The target is an antibiotic biosynthesis monooxygenase from Actinomycetota. The site of interest covers one face of a helix and the neighboring strands, where a 94-residue minibinder is modelled to sit.

Target sequence: MSYLNVFRYTLREDCDVAAYDALAVEMYSLAATNTEYEFESIERVAESEHSGVVLERFGSLEGARRWAKCPEHRAAMKRGRAEFYESYAGMGAVLDHEYHFDRATNTSQRSTFAE

Starting binder sequence: MSRREAAEEKAFRIFLQILQMLFTRGRMTPEEARELVARHRKAPPYGIPVALVILAYLEVRSRGGRISPEEALREVLSEPENRAAFEEFARRFE

Here is the predicted structure of the unmutated complex.
Amino acid sequence: MSYLNVFRYTLREDCDVAAYDALAVEMYSLAATNTEYEFESIERVAESEHSGVVLERFGSLEGARRWAKCPEHRAAMKRGRAEFYESYAGMGAVLDHEYHFDRATNTSQRSTFAE
Amino acid sequence: MSRREAAEEKAFRIFLQILQMLFTRGRMTPEEARELVARHRKAPPYGIPVALVILAYLEVRSRGGRISPEEALREVLSEPENRAAFEEFARRFE
């Protein structure tokens, strides 16, 4: 069953944002490279230059848990707390459904993941 | 759609999503980006996708934003060596 992790972050005003972006690219590339994490997608919604929300989708809770336990990912989070983050908060949930409307393409769709 | 085509579409979507993340802030300089590419081509703990994504980022930057991230990624993947690396990576999704 698909799993969604929601991660809200605020970076320190004076942090090296380019270094943070480089680390983020490395981490999401690592997540995508190893299929055991079942990483499916990432979307970032910026709130400001130093804050935003990241939506991370996995094929299962188990895949997301393996990613959470990845030593390189854990080391990157530790570096994040030491060098980049002012704060962050997250939550995870098994997806029940999703839906999509797009007026430009005349698209309206719904997917149910439960069962 | 063939198994290979589906795998390549999935890989392309992931590359594009990571690439688009960089443009929410756009702070990586061309010099920092080139260094990241060189590091990952020589010792790729995460495979080739980092190098290809960053090359597309550089292409958008060099064009002053007149080319989309998707168009830039397609141009990067039109080079034979990059295309071969992409296809090798995409096989992970077959």
């Amino acid at each position: 069953m698909s799993y969604l992790n929601v991660f809200r972050y605020t970076l320190r005003e004076d942090c090296d944002v380019a270094a943070y972006d480089a680390l983020a690219v490395e981490m999401y590339s690592l997540a995508a490279t190893n299929t055991e994490y079942e990483f499916e997608s990432i979307e970032r919604v910026a709130e400001s230059e130093h804050s935003g929300v990241v939506l991370e989708r996995f094929g299962s809770l188990e895949g997301a848990r393996r990613w959470a336990k990845c030593p390189e990912h854990r080391a990157a989070m530790k570096r994040g707390r030491a060098e980049f983050y002012e704060s962050y908060a997250g939550m995870g949930a098994v997806l029940d459904h999703e839906y999509h409307f797009d007026r430009a393409t005349n698209t309206s769709q719904r997917s149910t993941f439960a069962e | 759609m063939s198994r290979r085509e589906a795998a390549e579409e999935k890989a392309f979507r992931i590359f594009l999503q990571i690439l688009q993340m960089l443009f929410t802030r756009g702070r990586m300089t061309p010099e920092e980006a080139r260094e990241l590419v060189a590091r990952h081509r020589k010792a790729p703990p995460y495979g080739i996708p980092v190098a290809l994504v960053i090359l597309a980022y550089l292409e958008v930057r060099s064009r002053g934003g007149r080319i989309s991230p998707e168009e830039a990624l397609r141009e990067v993947l039109s080079e034979p060596e990059n295309r071969a690396a992409f296809e090798e990576f995409a096989r992970r999704f077959e």

All structures here come from a model, and every effect on binding is predicted by evaluating those structures, not measured. Each step mutates the incumbent, the best design so far, and is judged against it.

## Step 1: Position 36

Problem: What happens when binder leucine 36, in helix 2, is changed to tryptophan?

Solution: The predicted effect is strongly negative. Leu36 packs against target Ala22, whereas the Trp36 variant cannot be placed on the target with confidence. The large indole ring may not fit where the two helices meet. The starting design remains the incumbent.

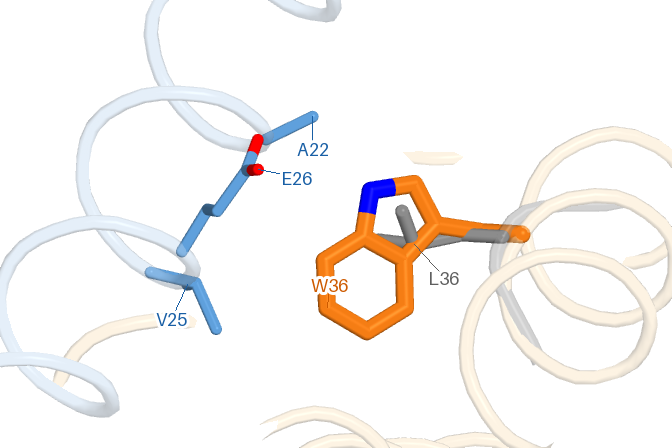
Leucine 36 to tryptophan is shown near target Ala22, Val25 and Glu26, with the old side chain gray, the new one orange and target residues blue. Dashes in these pictures mark polar contacts in a single prediction; the description keeps to bonds found in a majority of the models.

## Step 2: Position 32

Problem: Also in helix 2, how does mutating binder glutamate 32 to aspartate turn out?

Solution: This mutation has a negative predicted effect and is dropped. Glu32 lies near the like charge of target Asp16, and the Asp32 variant has no reliable pose. Aspartate shortens the side chain but keeps the charge, so any repulsion may persist, though that does not explain why it fares worse.

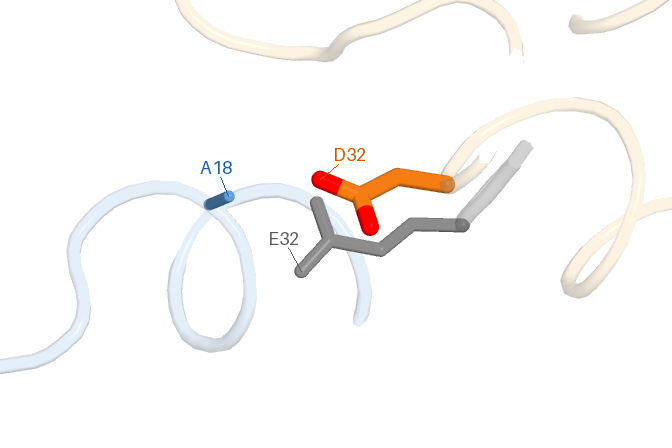
Glutamate 32 to aspartate is shown beside target Ala18.

## Step 3: Position 89

Problem: In helix 5, binder phenylalanine 89 becomes tyrosine. What is the effect?

Solution: The predicted effect is large and positive. Phe89 rests against target Ala32 and Thr33. Tyr89 gives up Ala32 but keeps Thr33 and now hydrogen-bonds to it. Binder Arg92 also gains a hydrogen bond to the Thr33 backbone, while binder Met21 loses touch with target Val25. The added hydroxyl probably lets the ring engage both the polar and nonpolar parts of threonine. The Tyr89 design becomes the incumbent.

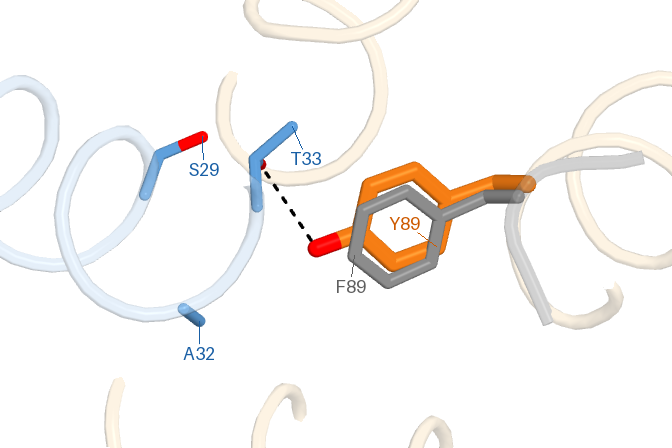
Phenylalanine 89 to tyrosine is shown with target Ser29, Ala32 and Thr33.

## Step 4: Positions 25, 50 and 92

Problem: The binder takes arginine 25 to isoleucine in a loop, valine 50 to serine in helix 3, and arginine 92 to asparagine in helix 5. How does the combination fare?

Solution: Together they have a strongly negative predicted effect, and none is kept. In the incumbent, Arg25 forms a salt bridge with target Asp21 and a hydrogen bond with Tyr9. Val50 packs on target Val25 and Glu26, and Arg92 bonds to the Thr33 backbone. The variant has no dependable pose. Lost charge, nonpolar surface or reach could each matter, and their shares cannot be separated.

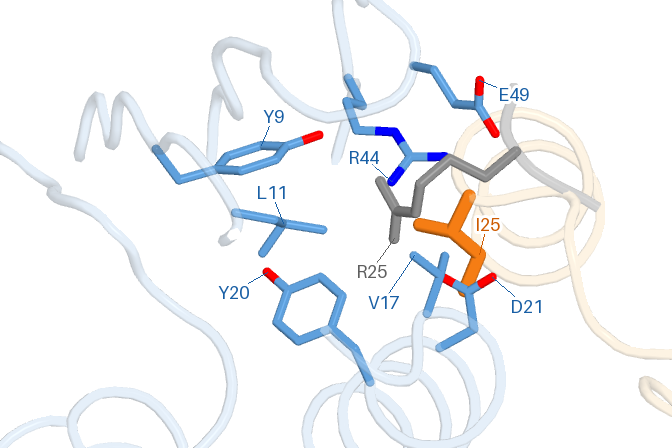
Arginine 25 to isoleucine is laid onto the earlier design's pose, near target Tyr9, Tyr20, Asp21 and Arg44.

## Step 5: Position 21

Problem: What follows from changing binder methionine 21, in helix 1, to phenylalanine?

Solution: The predicted effect is negative by a wide margin, so Met21 stays. It lies against target Ala24, Tyr28 and Arg44, and its backbone hydrogen-bonds to Arg44. With Phe21, the model settles on no convincing complex. A rigid ring may be harder to accommodate than flexible methionine, at least among the binder's present neighboring residues.

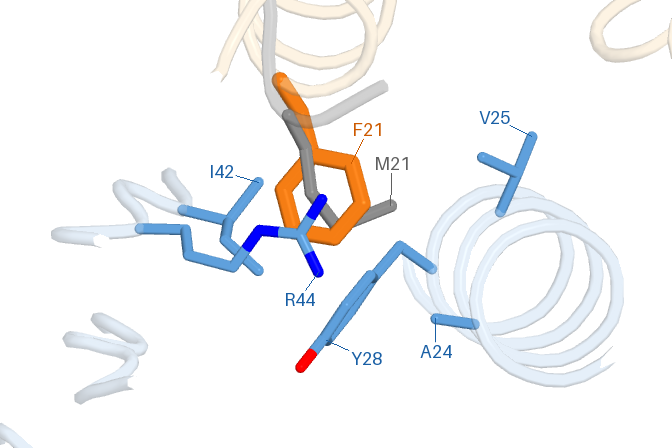
Methionine 21 to phenylalanine is shown among target Ala24, Val25, Tyr28, Ile42 and Arg44.

## Step 6: Position 47

Problem: Binder glycine 47, in helix 3, is mutated to leucine. What does the model predict?

Solution: A large negative effect is predicted, and the mutation is discarded. Gly47 makes no consistent contact with the target, and the Leu47 variant cannot be docked reliably. Contacts offer no explanation, although glycine may allow a backbone shape or close packing that leucine does not.

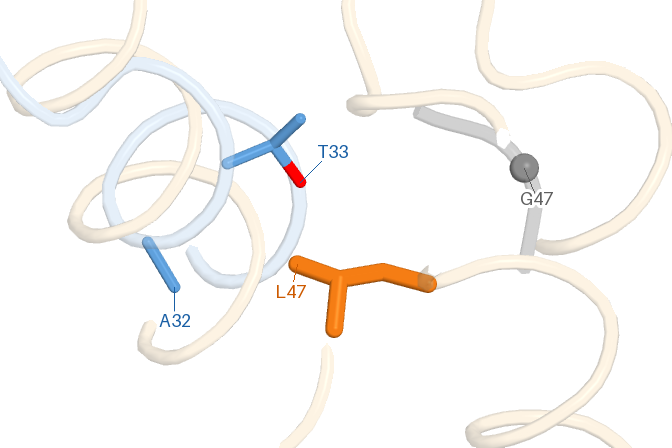
Glycine 47 to leucine is laid onto the earlier design's pose, near target Ala32 and Thr33.

## Step 7: Position 17

Problem: How does the design respond to binder glutamine 17 to methionine, in helix 1?

Solution: The predicted effect is sharply negative, and Gln17 is retained. It packs against target Ser41 and Ile42 and hydrogen-bonds to the Ile42 backbone. The Met17 variant yields no trustworthy pose. Methionine is similar in length but lacks the amide, which suggests that this strand needs a polar partner for its backbone.

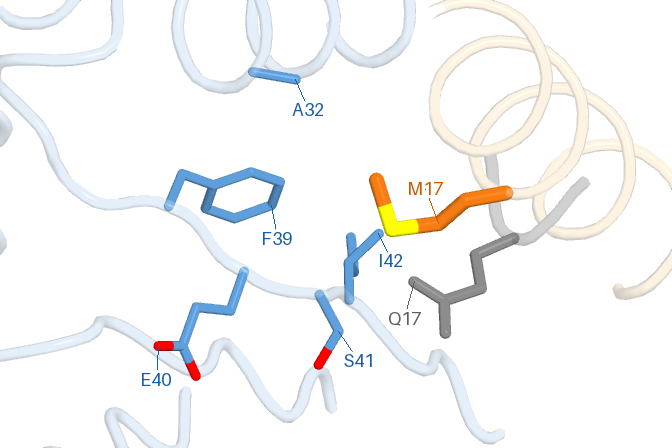
Glutamine 17 to methionine is shown beside target Phe39, Glu40, Ser41 and Ile42.

## Step 8: Position 27

Problem: In the loop after helix 1, binder arginine 27 is changed to lysine. What results?

Solution: The swap has a large negative predicted effect and is not adopted. Arg27 touches target Val17 and forms a salt bridge with Glu49, while the placement of the Lys27 variant is uncertain. Both residues are positively charged, so arginine's longer reach and broader hydrogen-bonding group may be what matters.

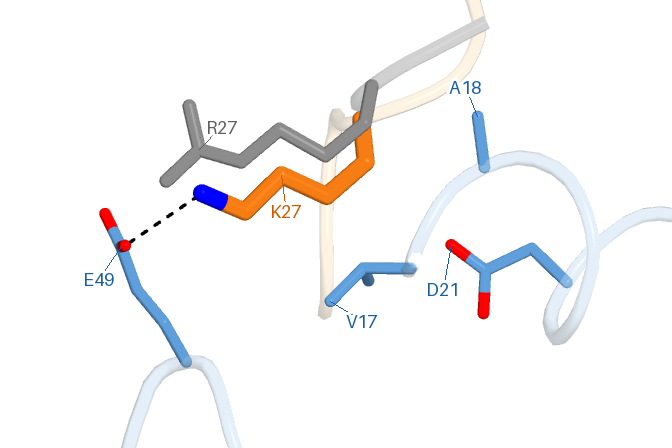
Arginine 27 to lysine is shown with target Val17, Ala18, Asp21 and Glu49.

## Step 9: Position 46

Problem: What is the effect of binder tyrosine 46 to glutamate, in the loop before helix 3?

Solution: The predicted effect is positive. Tyr46 packs on target Leu30, Thr33 and Asn34 and hydrogen-bonds to Asn34, while its backbone bonds to Ser29. Glu46 gives up Asn34 and keeps the rest. Elsewhere, binder Met21 trades target Ala24 for Ile42, and binder Ile14 leaves target Ala32. These contacts do not clearly explain the gain, but a slimmer, more polar side chain may suit this spot better than a ring. Glu46 joins the incumbent.

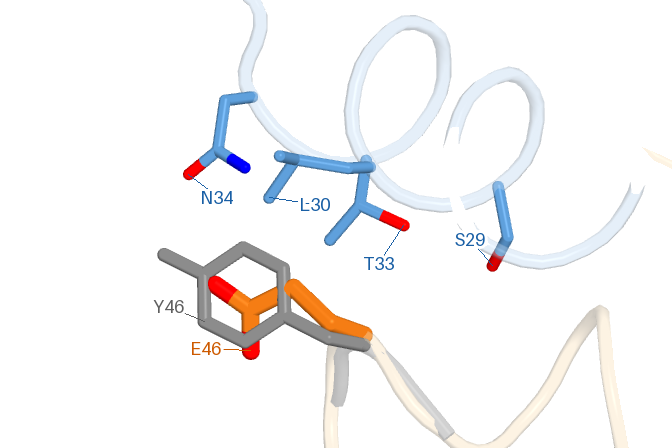
Tyrosine 46 to glutamate is shown near target Ser29, Leu30, Thr33 and Asn34.

## Step 10: Position 49

Problem: Helix 3 of the binder receives proline 49 to glutamine. How does it fare?

Solution: Here the predicted effect is strongly negative, and the incumbent stands. Pro49 sits against target Ser29, and no reliable complex emerges with Gln49. Proline's compact ring may both fit this approach to the target helix and steady the binder's own backbone.

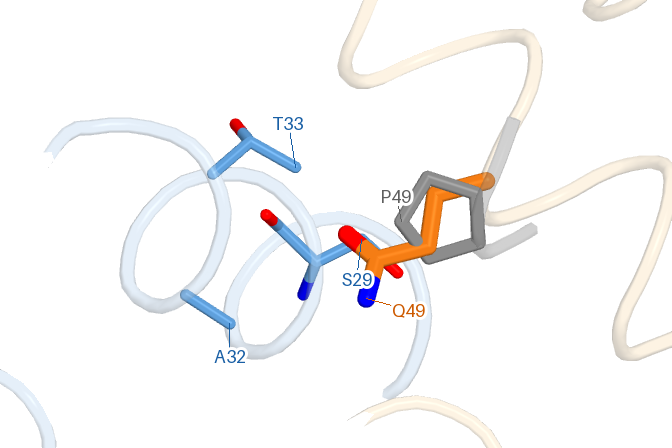
Proline 49 to glutamine is shown with target Ser29, Ala32 and Thr33.

## Step 11: Position 11

Problem: What happens with binder alanine 11 to valine, in helix 1?

Solution: The mutation is rejected, with a large negative predicted effect. Ala11 has no lasting contact with the target, yet the Val11 variant lacks a credible pose. The cause may lie within the binder, since branched valine is bulkier and less suited to helices than alanine.

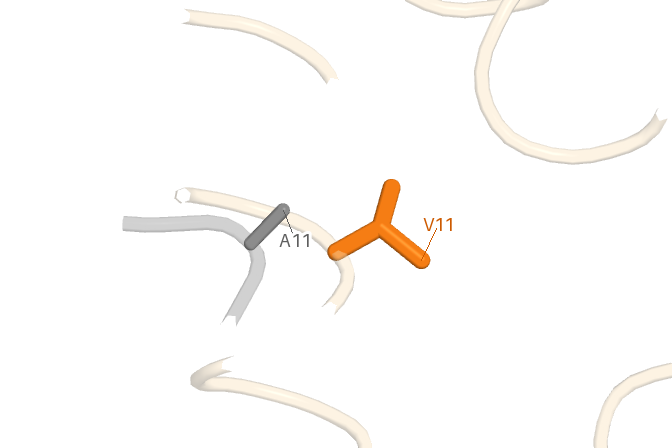
Alanine 11 to valine is shown, with no target residue close enough to be drawn.

## Step 12: Positions 21, 25 and 40

Problem: The binder takes methionine 21 to phenylalanine, arginine 25 to lysine and, in helix 2, histidine 40 to alanine. What is the combined effect?

Solution: For the set, the predicted effect is positive, and all three mutations enter the incumbent. Phe21 keeps methionine's contacts with target Tyr28, Ile42 and Arg44, adding Ala24 and a backbone hydrogen bond to Arg44. Lys25 touches target Glu49, giving up arginine's bonds to Tyr9 and Asp21 along with its closeness to the like-charged Arg44. Ala40 loses histidine's hydrogen bond and packing with target Glu26.

Nearby, binder Arg27 shifts its salt bridge from target Glu49 to Asp21. Binder Thr24 stops packing on target Arg44, and the backbone of binder Glu46 releases target Ser29. Phe21 alone fared poorly in step 5, so its value appears to depend on context, perhaps on room left by Arg25. No single mutation can be credited.

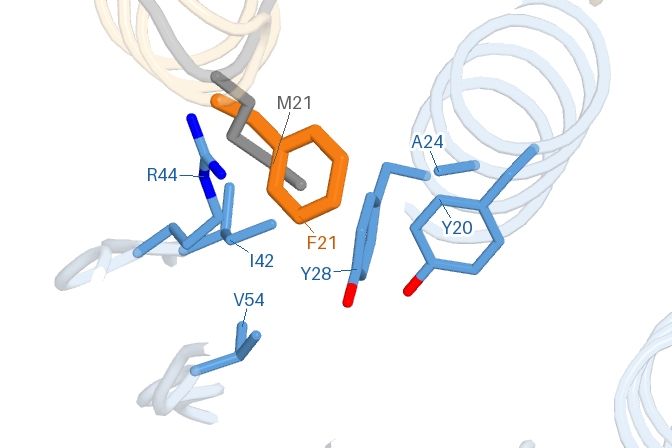
Methionine 21 to phenylalanine is shown among target Tyr20, Ala24, Tyr28, Ile42, Arg44 and Val54.

## Step 13: Position 17

Problem: How does binder glutamine 17 to tyrosine compare with the incumbent?

Solution: Its predicted effect is negative, so it is set aside. Tyr17 still touches target Ser41 but loses both the packing on Ile42 and the hydrogen bond to its backbone. As with methionine, the likely shortfall is the missing amide, which tyrosine's distant hydroxyl does not replace.

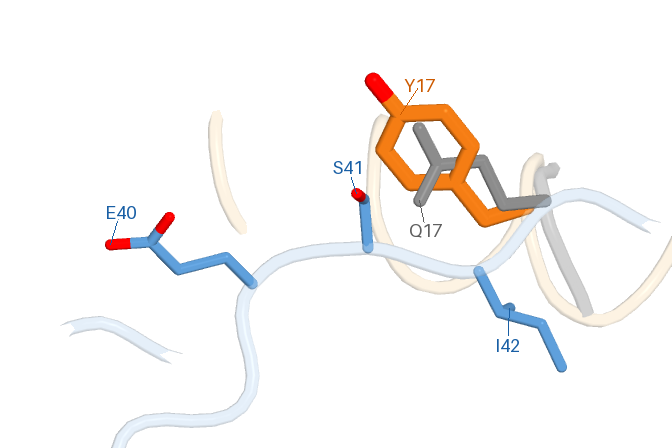
Glutamine 17 to tyrosine is shown beside target Glu40, Ser41 and Ile42.

## Step 14: Position 18

Problem: In helix 1, binder isoleucine 18 becomes alanine. What is the outcome?

Solution: The predicted effect is heavily negative, and Ile18 stays. It packs against target Val25 and Tyr28, whereas the Ala18 variant finds no secure placement. A methyl group probably leaves too much of this hydrophobic patch uncovered.

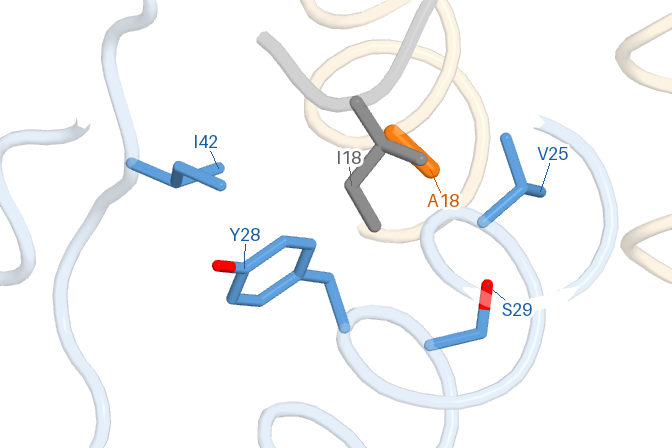
Isoleucine 18 to alanine is shown with target Val25, Tyr28, Ser29 and Ile42.

## Step 15: Positions 17, 25 and 92

Problem: What comes of combining glutamine 17 to methionine, lysine 25 to isoleucine and arginine 92 to lysine in the binder?

Solution: The combination has a strongly negative predicted effect and is not carried forward. Met17 packs on target Phe39 as well as Ser41 and Ile42, but loses the bond to the Ile42 backbone. Ile25 touches target Arg44 in place of Glu49. Lys92 stays against target Thr33 without bonding to its backbone.

Binder Tyr89 also loses its bond to that backbone, and binder Arg27 its salt bridge to target Asp21. Binder Glu32 nears the like-charged target Asp16. New packing elsewhere, by binder Ile14 and Ile18, apparently cannot offset the polar losses, though the blame cannot be assigned to one mutation.

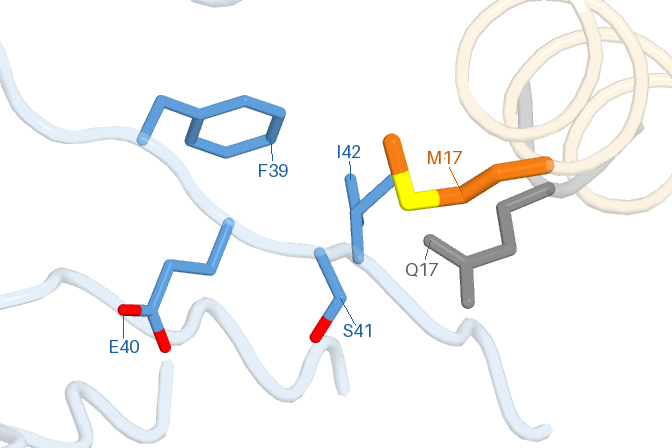
Glutamine 17 to methionine is shown next to target Phe39, Glu40, Ser41 and Ile42.

## Step 16: Position 46

Problem: What does binder glutamate 46 to tryptophan do?

Solution: A negative effect is predicted, and Glu46 remains. Trp46 keeps the packing on target Leu30 and Thr33, adds Glu26, and restores the backbone hydrogen bond to Ser29. Binder Thr24 also gains a hydrogen bond to target Arg44. The added contacts do not account for the decline, but glutamate now outranks both aromatic residues tried here, suggesting that bulk is unhelpful.

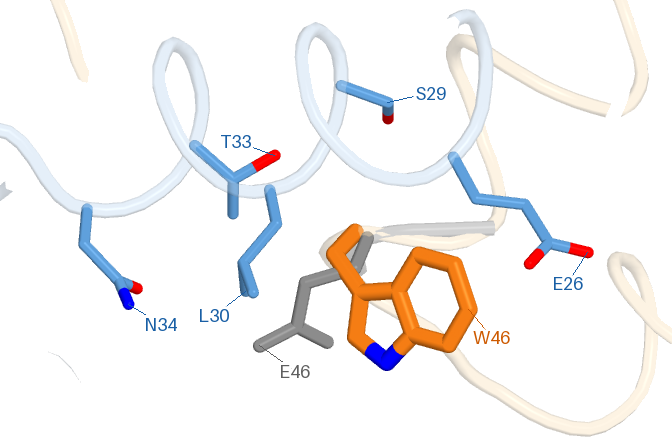
Glutamate 46 to tryptophan is shown near target Glu26, Ser29, Leu30, Thr33 and Asn34.

## Step 17: Positions 27, 49 and 54

Problem: The binder receives arginine 27 to lysine, plus proline 49 to valine and isoleucine 54 to valine in helix 3. How do they fare together?

Solution: Their predicted effect is large and negative, leaving the incumbent unchanged. Lys27 keeps the contact with target Val17 and forms a salt bridge with Glu49, but loses arginine's bridge to Asp21 and its bond to the Glu49 backbone. Val49 touches target Ser29 as proline does, while Val54 loses isoleucine's faint contact with target Val25.

Binder Ile14 and Thr24 gain contacts, but binder Tyr89 loses its bond to the target's Thr33 backbone. The result agrees with step 8, although any of the mutations could contribute.

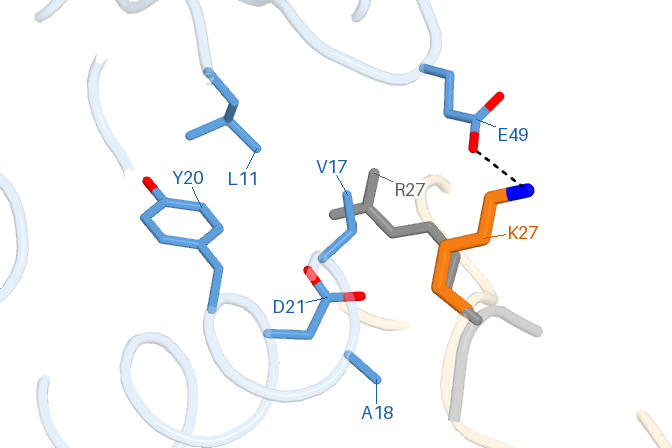
Arginine 27 to lysine is shown with target Val17, Ala18, Tyr20, Asp21 and Glu49.

## Step 18: Position 23

Problem: In the loop after helix 1, what is the effect of binder phenylalanine 23 to isoleucine?

Solution: The predicted effect is markedly negative, and Phe23 is kept. It packs against target Arg44, while the Ile23 variant has no well-supported pose. A flat aromatic ring can lie favorably against arginine's charged group, an interaction that isoleucine probably cannot match.

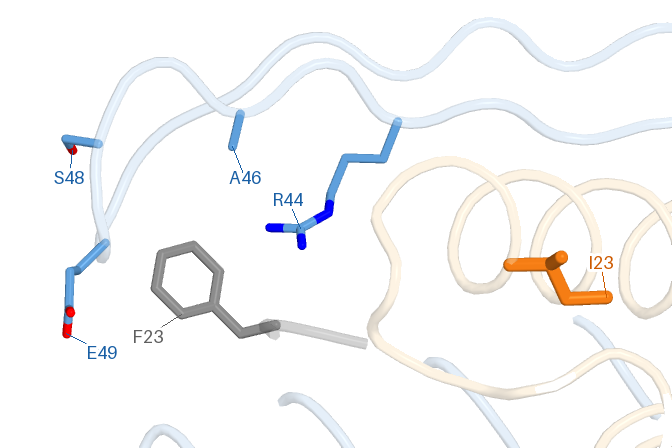
Phenylalanine 23 to isoleucine is laid onto the earlier design's pose, near target Arg44, Ala46, Ser48 and Glu49.

## What the target favors

The best design overall comes from step 12. It carries Phe21, Lys25, Ala40, Glu46 and Tyr89, has a confidently modelled interface, and is predicted to bind far better than the start.

Final binder sequence: MSRREAAEEKAFRIFLQILQFLFTKGRMTPEEARELVARARKAPPEGIPVALVILAYLEVRSRGGRISPEEALREVLSEPENRAAFEEYARRFE

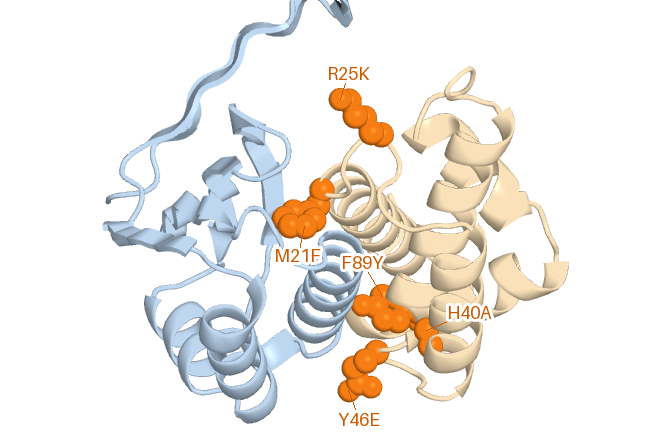
The whole final complex is shown with the target pale blue, the binder pale orange and the side chains that differ from the start as orange spheres.

The predictions favor hydrophobic cover for target Ala24, Val25 and Tyr28, supplied by binder Ile18, Phe21 and Val50, with Phe21 supported only alongside Lys25 and Ala40. They also favor Leu36 against target Ala22, Pro49 against Ser29 and aromatic Phe23 against Arg44.

Around that center, they favor well-placed polar groups: the amide of binder Gln17 for the target's Ile42 backbone, Tyr89 and Arg92 for Thr33, and Arg27 for Asp21 and Glu49. Binder Arg39 pairs with target Glu26, though it is never varied. At binder position 46, glutamate is preferred to a large ring.

The predictions argue against enlarging binder Ala11, Leu36 or Gly47, trimming Ile18, replacing Arg27 with lysine, or trading the hydrogen bond of Gln17 for nonpolar packing.